Antibody replacements against a ParE-like toxin domain

A lysine on a target loop stands out at this site, pairing with a glutamate of the starting antibody beside a patch of hydrophobic strand residues. The target is a type II toxin-antitoxin system ParE-like toxin domain-containing protein from Gammaproteobacteria, and the binder is an antibody Fv. All structures and binding effects here are model predictions, not experimental findings.

Target sequence: MSDEQNEIDVYESRRFTSALKKLSDSQLKIVEDEIDVIIKTPEIGVAKKGDLSHIRVHKFDVTNSQALLGYCWNETSIEIYLLS

Starting design: VH: QVQLVQSGAEVKKPGSSVKVSCKASGGTLGAHLVGWVRQAPGQGLEWVGSVVAEFDVINYARKFQGRVTITADKSSNIAYMELTSLRFEDTAVYYCARFLNRELDALADDPEPDEDVWGQGTTVTVSS VL: QSALTQPPSASGSPGQSVTISCTGTYNDLGDYKYVSWYQQHAGKVPKLMIFEDSERPSGVPDRFSGSKSGNTASLTVSGLQAEDEADYYCSSSDILVFQSVFGGGTKLTVL

Backbone model:
Amino acid sequence: MSDEQNEIDVYESRRFTSALKKLSDSQLKIVEDEIDVIIKTPEIGVAKKGDLSHIRVHKFDVTNSQALLGYCWNETSIEIYLLS
Amino acid sequence: QVQLVQSGAEVKKPGSSVKVSCKASGGTLGAHLVGWVRQAPGQGLEWVGSVVAEFDVINYARKFQGRVTITADKSSNIAYMELTSLRFEDTAVYYCARFLNRELDALADDPEPDEDVWGQGTTVTVSS
Amino acid sequence: QSALTQPPSASGSPGQSVTISCTGTYNDLGDYKYVSWYQQHAGKVPKLMIFEDSERPSGVPDRFSGSKSGNTASLTVSGLQAEDEADYYCSSSDILVFQSVFGGGTKLTVL
Repeated sequence: MSDEQNEIDVYESRRFTSALKKLSDSQLKIVEDEIDVIIKTPEIGVAKKGDLSHIRVHKFDVTNSQALLGYCWNETSIEIYLLS
Repeated sequence: QVQLVQSGAEVKKPGSSVKVSCKASGGTLGAHLVGWVRQAPGQGLEWVGSVVAEFDVINYARKFQGRVTITADKSSNIAYMELTSLRFEDTAVYYCARFLNRELDALADDPEPDEDVWGQGTTVTVSS
Repeated sequence: QSALTQPPSASGSPGQSVTISCTGTYNDLGDYKYVSWYQQHAGKVPKLMIFEDSERPSGVPDRFSGSKSGNTASLTVSGLQAEDEADYYCSSSDILVFQSVFGGGTKLTVL
């Protein structure tokens, strides 16, 4: 366990935030937990190769459906967006 | 230039199954959104399900849940749709299509597309 | 019965404008849904005309326009031409998960 805290700016699209408000409480919890995992461990997503290597993709289940989160991760920020 | 080529027409009995193939050429399935859409004679379009091959993301319309299986073989560049327990009302043309999806298409190895691509359709006839 | 309701038919004379509606519930057409429009000529495969509510793919003329307000999406075809005679389908796609639904379709006739 690291004692160091990263100060990383997190950005979410307005459409992503609006979509989250339409989820059931249990679905929203799932998505928020997956976002927290990305924030705490940004290397978890599968990195694209080549010129897109700064982009990572995280797959997860939302009840009976599958979803993807894309994110761009650098030293100072994480930008999270939907891939749907 | 990307093309989707589907397997040939099928005539099936009620209660049987059909498996339709969709091969991409001139590009890959990749991170693109590939879906299955059907159209019964004289009727409208109906979404069946989709796959994102690179990430193994598969989703089905609720109506078909339990009877449909969609898969993709990344190495052969072929997507499949299998529909089981066939009924007379399953008689339709079944299309595979690569839908335009700005976010996913940007992650694909291919040049970013500016149009959707549809297979030629596969006629499935369910008759006794 | 389709979750998205379109008029079964629409018509206009050459040079006129026609608007085709697509209505549903908030769950089908609300803020977190993207609307697309597809054109299908008789005997042909569908073609995307509008995506993300109002965006045109490359090669689609700007006389085709889309909009969404509340639980209603609209496709407007201005400067109507004979080749615009076709079936038109709206579709709604979920922003979070990969789920979609089509409307029942509208037959557009050019008089």

H: and L: mark the binder's heavy and light chains, each numbered sequentially. Unprefixed residues belong to the target. Each trial is made on the running best and compared with it.

1. Q: Would H:p.Phe55Leu hurt the binder's predicted grip? A: Yes, it is expected to weaken binding. In CDR-H2, H:Phe55 rests on strand residues Val57 and Leu68, and its backbone hydrogen-bonds to Lys59. Leucine keeps the hydrophobic contacts but loses that bond, suggesting that a flat ring seats the loop better. The starting design stays.

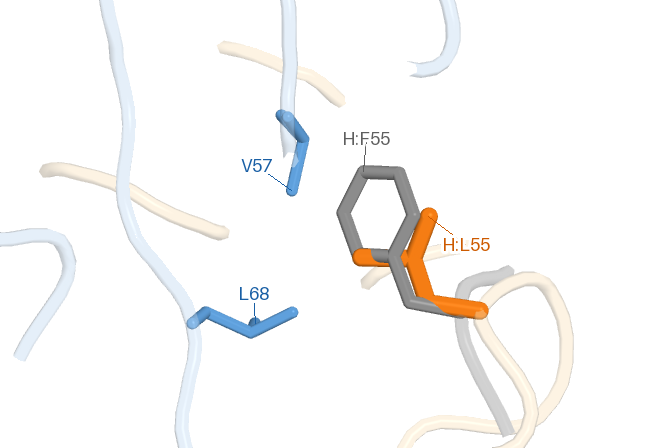
H:p.Phe55Leu beside Val57 and Leu68, with the old side chain gray, the new one orange and target residues blue. Dashes in these pictures mark polar contacts in a single prediction; the discussion ignores those that don't recur across predictions.

2. Q: True or false: H:p.Asn59His makes a weaker binder in the model. A: False; predicted binding barely shifts. Histidine still touches Ser65 but lacks the asparagine's hydrogen bond to the Gln66 backbone. Neighbouring CDR-H2 backbone bonds also go, perhaps offset by new CDR-H3 contacts with Leu82. It is not kept.

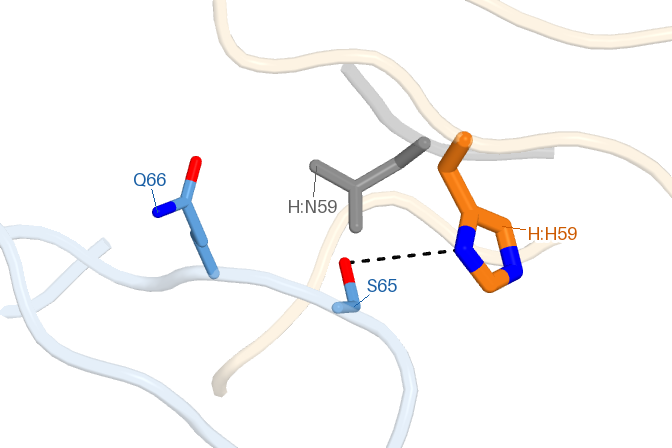
H:p.Asn59His near Ser65 and Gln66.

3. Q: Would H:p.Asn101Gln with H:p.Leu107Asp tighten or loosen the modelled grip? A: Neither, likely. In CDR-H3, H:Asn101 grazes Ser84, while glutamine finds no lasting partner. H:Leu107 lies against Lys48, Ile55 and Leu83, whereas aspartate only brushes Arg14. The binder shifts, H:Glu54 trades Lys48 for Lys49, and H:Leu104 takes over Ile55, which may compensate. Neither replacement is kept.

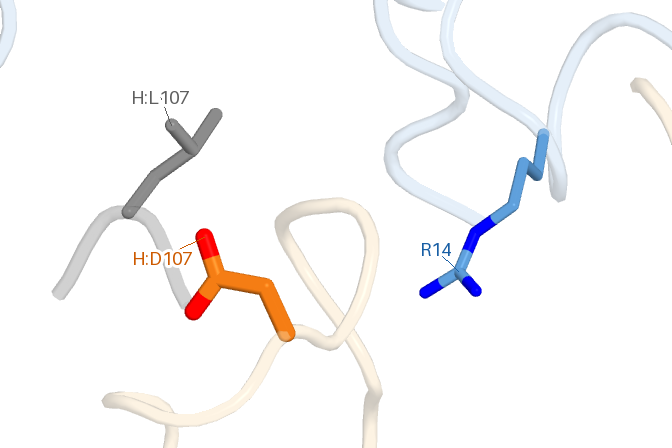
H:p.Leu107Asp near Arg14, with the old binder laid onto the new pose.

4. Q: Is H:p.Phe55Ile with L:p.Tyr34His predicted to be better, worse or the same? A: Far worse, with no reliable placement on the target. The pair removes the ring on Val57 and Leu68 and the CDR-L1 tyrosine that hydrogen-bonds to Arg15. Losing the ring may matter, as in trial 1, but the effects cannot be separated. Both are dropped.

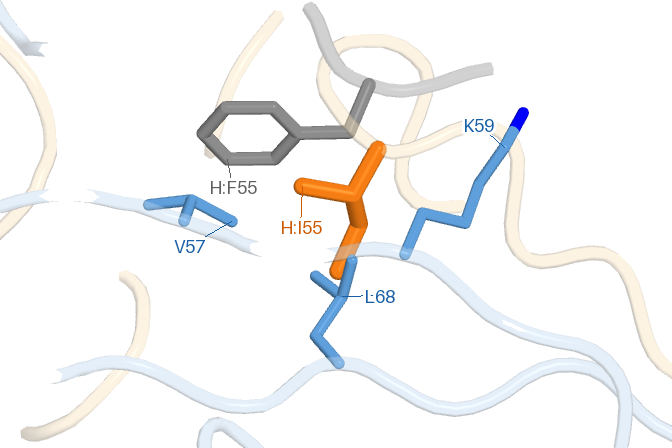
H:p.Phe55Ile laid onto the earlier design's pose, near Val57, Lys59 and Leu68.

5. Q: Would H:p.Asn101Thr with L:p.Tyr26Phe hurt the computed grip? A: No, binding should hold steady. H:Asn101 only skims Ser84, while L:Tyr26 leans on and hydrogen-bonds to the helix residue Lys22. Neither new residue keeps a steady contact, so these interactions appear dispensable. The running best stands.

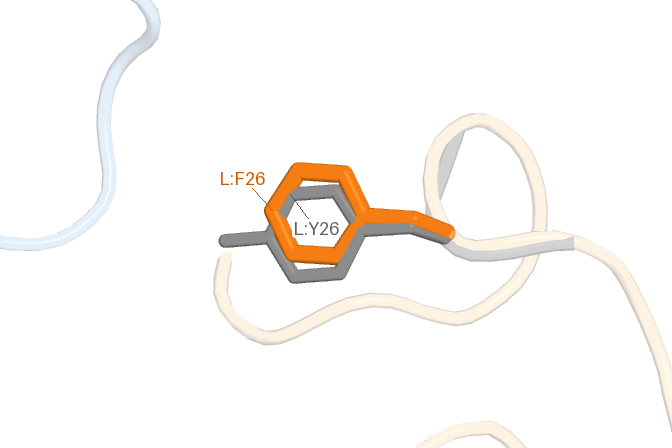
L:p.Tyr26Phe, with the old binder laid onto the new pose and no target residue close enough to draw.

6. Q: True or false: H:p.Asp56Tyr with L:p.Val97Glu weakens predicted binding. A: True, greatly, and the model finds no convincing complex. H:Asp56 bonds to Lys59 through its backbone, and L:Val97 in CDR-L3 nestles against Val62 and Ser65. Burying a carboxylate beside Val62 could be costly, though the bulky tyrosine may also be responsible. Both are discarded.

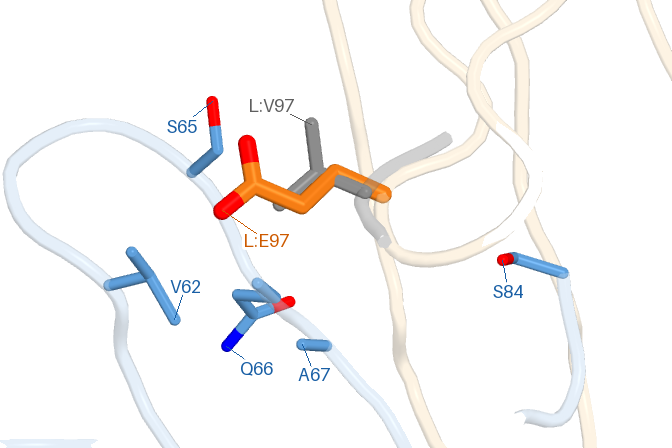
L:p.Val97Glu laid onto the earlier design's pose, near Val62, Ser65 and Ala67.

7. Q: Would H:p.Leu107Phe tighten or loosen the predicted grip? A: Probably neither. Phenylalanine preserves the backbone bond to Lys48 and the contacts with Ile55 and Leu83, exchanging packing against Lys48 for Tyr81. There seems to be room for a ring but little reward, so leucine stays.

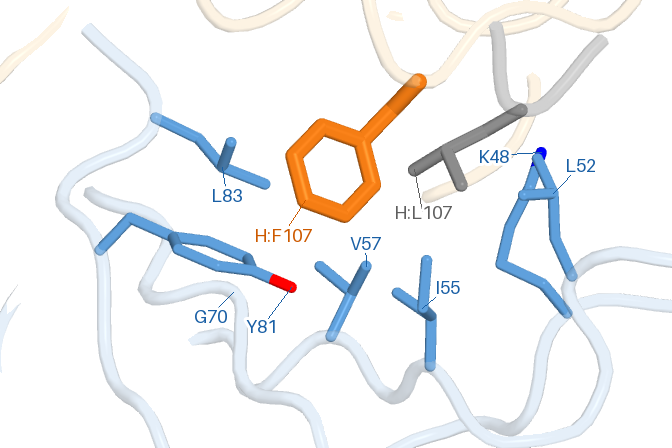
H:p.Leu107Phe among Lys48, Ile55, Tyr81 and Leu83.

8. Q: Is H:p.Phe55Tyr with L:p.Ile95Val better, worse or the same in the model? A: Better. Tyrosine retains the contacts with Val57, Leu68 and Lys59, and now also lies against Lys48 and hydrogen-bonds to it. Valine in CDR-L3 repeats the isoleucine's contacts with Leu82 and Ser84. The added hydroxyl is a plausible cause, but neither replacement is tested alone. Both enter the running best.

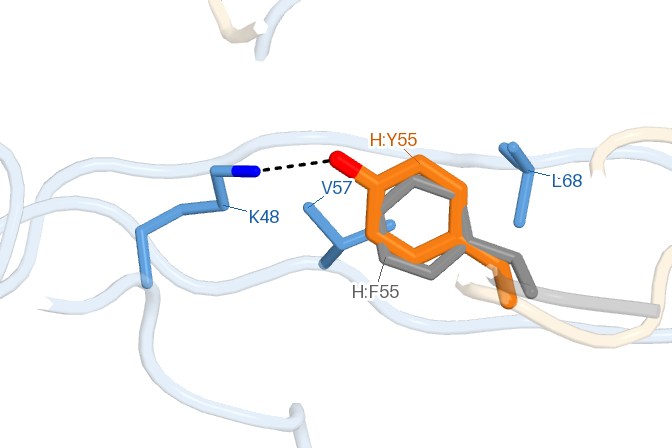
H:p.Phe55Tyr with Lys48, Val57 and Leu68.

9. Q: Would L:p.Tyr34Gln hurt the modelled grip? A: No, it should stay about level. The tyrosine touches and hydrogen-bonds to Arg15, while glutamine makes no persistent contact. That pairing seems to add little, perhaps because water serves an exposed arginine equally well. Tyrosine remains.

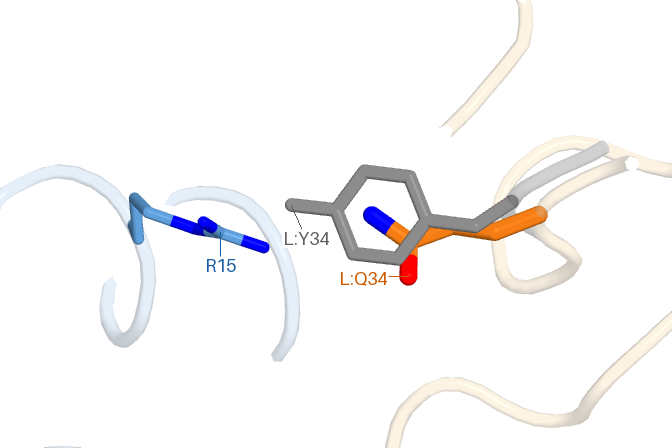
L:p.Tyr34Gln near Arg15.

10. Q: True or false: L:p.Tyr32Asn makes a weaker predicted binder. A: False, it is expected to bind more strongly. This CDR-L1 tyrosine simply rests on Lys22. Asparagine touches Leu23 and hydrogen-bonds to Gln27, and its backbone bonds to that of Lys22. A small polar side chain apparently lets the loop settle closer. It joins the running best.

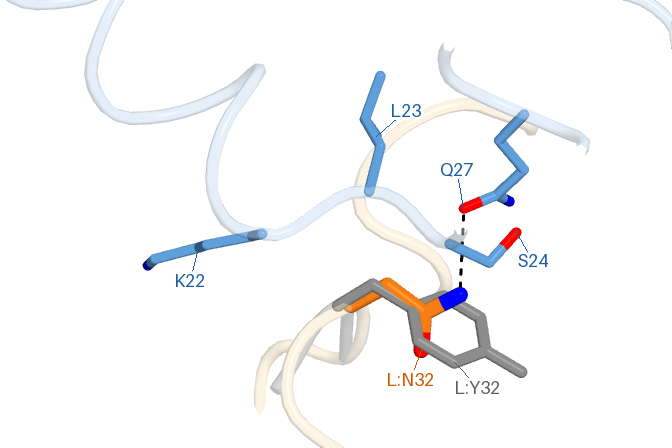
L:p.Tyr32Asn near Lys22, Leu23 and Gln27, with the old binder laid onto the new pose.

11. Q: Would H:p.Asp56Glu tighten or loosen the computed grip? A: Neither, it seems. Both residues hold Lys59 through the backbone, a bond that a slightly longer acidic side chain need not disturb. Aspartate is retained.

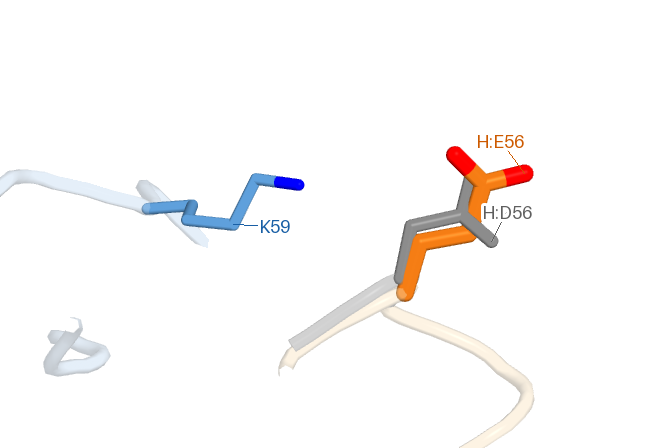
H:p.Asp56Glu beside Lys59.

12. Q: Is H:p.Asp109Glu expected to bind better, worse or the same? A: About the same. The CDR-H3 aspartate has no regular partner, and glutamate only just reaches Lys49, probably too loosely for the opposite charges to help. It is not carried forward.

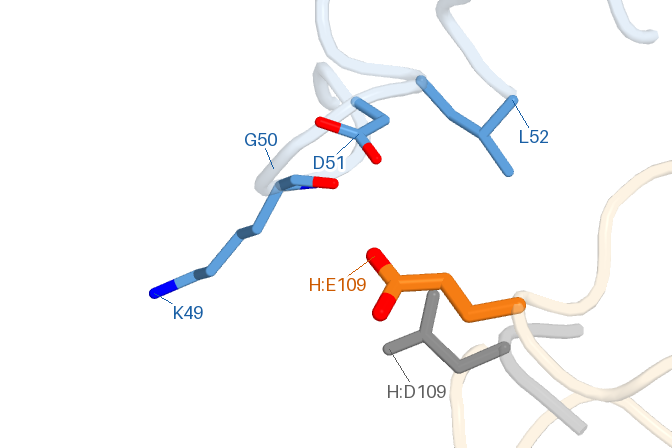
H:p.Asp109Glu near Lys49 and Asp51.

13. Q: Would L:p.Asn32Asp with L:p.Leu96Tyr hurt the predicted grip? A: Yes, it should weaken binding severely. Aspartate keeps the Gln27 bond but loses Lys22 and Leu23. L:Leu96 sits among Gln27, Val31, Val62, Ala67 and Leu82, with a backbone bond to Ser84. Tyrosine gives up the last three partners and meets Leu23 and Leu83 instead, while H:Tyr55 lets go of Lys59. The ring may be too large for this hollow, although the new charge could also contribute. Neither is kept.

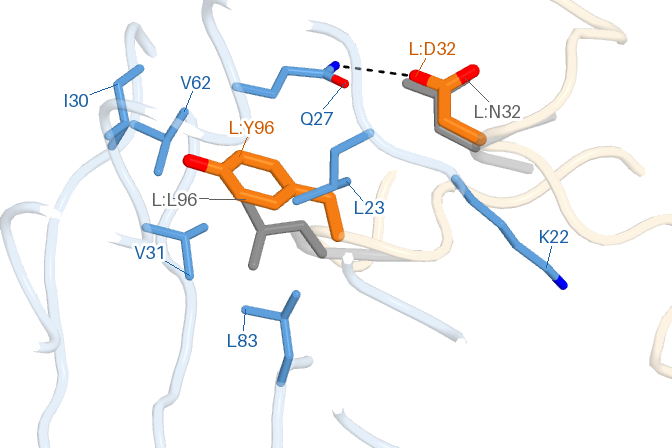
L:p.Leu96Tyr and L:p.Asn32Asp among Lys22, Leu23, Gln27, Val31 and Val62.

14. Q: True or false: L:p.Gln99Thr weakens modelled binding. A: False, the prediction is a stronger binder. The CDR-L3 glutamine hydrogen-bonds to Ser65, which threonine scarcely reaches. H:Asn59 bonds to Ser65 instead, CDR-H2 loses its bonds to Gln66, and H:Arg102 meets Arg15. These exchanges do not clearly explain the gain. Threonine enters the running best.

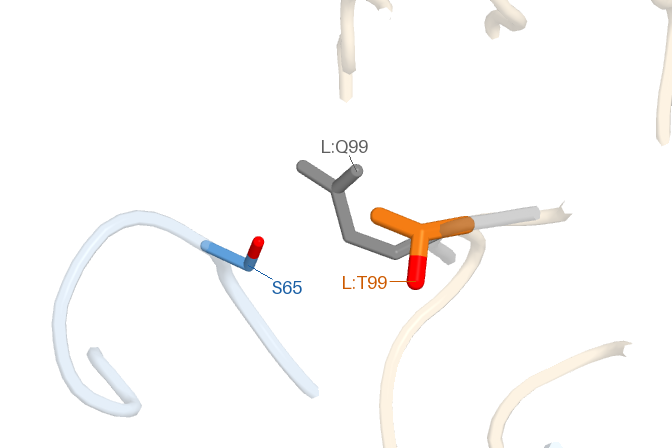
L:p.Gln99Thr near Ser65.

15. Q: Would L:p.Val95Lys tighten or loosen the predicted grip? A: Loosen it sharply. The valine now lies against Lys22 and Leu23, whereas lysine makes only a backbone bond to Ser84. H:Tyr55 also loses its bond to Lys59. A long, positive side chain probably suits neither the hydrophobic Leu23 nor the like-charged Lys22. Valine stays.

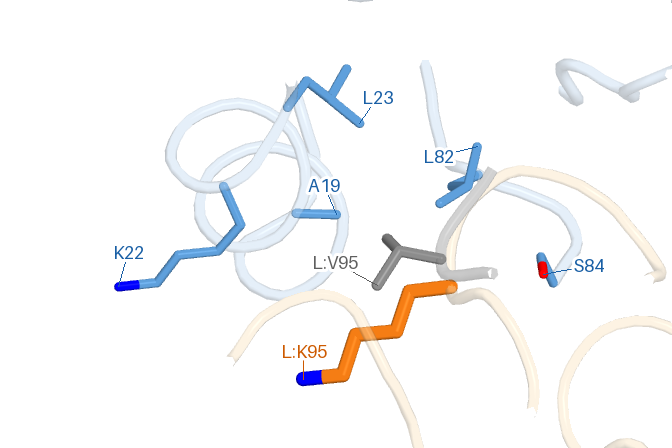
L:p.Val95Lys near Lys22, Leu23, Leu82 and Ser84.

The overall best comes from trial 14 and carries H:p.Phe55Tyr, L:p.Tyr32Asn, L:p.Ile95Val and L:p.Gln99Thr. It is predicted to bind far better than the start, with a confidently modelled interface.

Final design: VH: QVQLVQSGAEVKKPGSSVKVSCKASGGTLGAHLVGWVRQAPGQGLEWVGSVVAEYDVINYARKFQGRVTITADKSSNIAYMELTSLRFEDTAVYYCARFLNRELDALADDPEPDEDVWGQGTTVTVSS VL: QSALTQPPSASGSPGQSVTISCTGTYNDLGDNKYVSWYQQHAGKVPKLMIFEDSERPSGVPDRFSGSKSGNTASLTVSGLQAEDEADYYCSSSDVLVFTSVFGGGTKLTVL

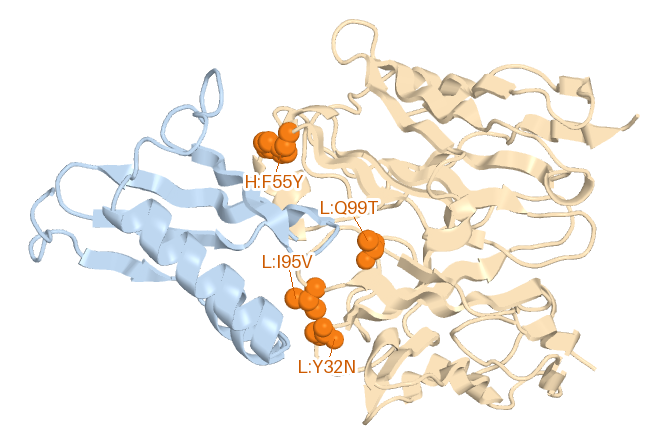
The whole final complex, with the target pale blue, the binder pale orange and side chains that differ from the start as orange spheres.

What does this target want from a binder? The predictions favor an aromatic ring at H:55 over Val57 and Leu68, with tyrosine also reaching Lys48 beside the H:Glu54 salt bridge. In CDR-L3 they favor aliphatic side chains: valine at L:95 against Lys22 and Leu23, leucine at L:96 between Val31 and Val62, and valine at L:97 against Val62, with L:Phe98 covering Leu68. Small, neutral, polar residues do well at L:32, facing Gln27, and at L:99, near Ser65. H:Glu103 and L:Glu52 pair with Arg15 in the final model, though no trial tests them.

Positions H:59, H:101, H:107, H:109, L:26 and L:34 look more forgiving. The predictions argue against leucine at H:55 and lysine at L:95. Isoleucine at H:55, histidine at L:34, tyrosine at H:56 or L:96, and acids at L:32 or L:97 also call for caution, although each fares badly only as part of a pair.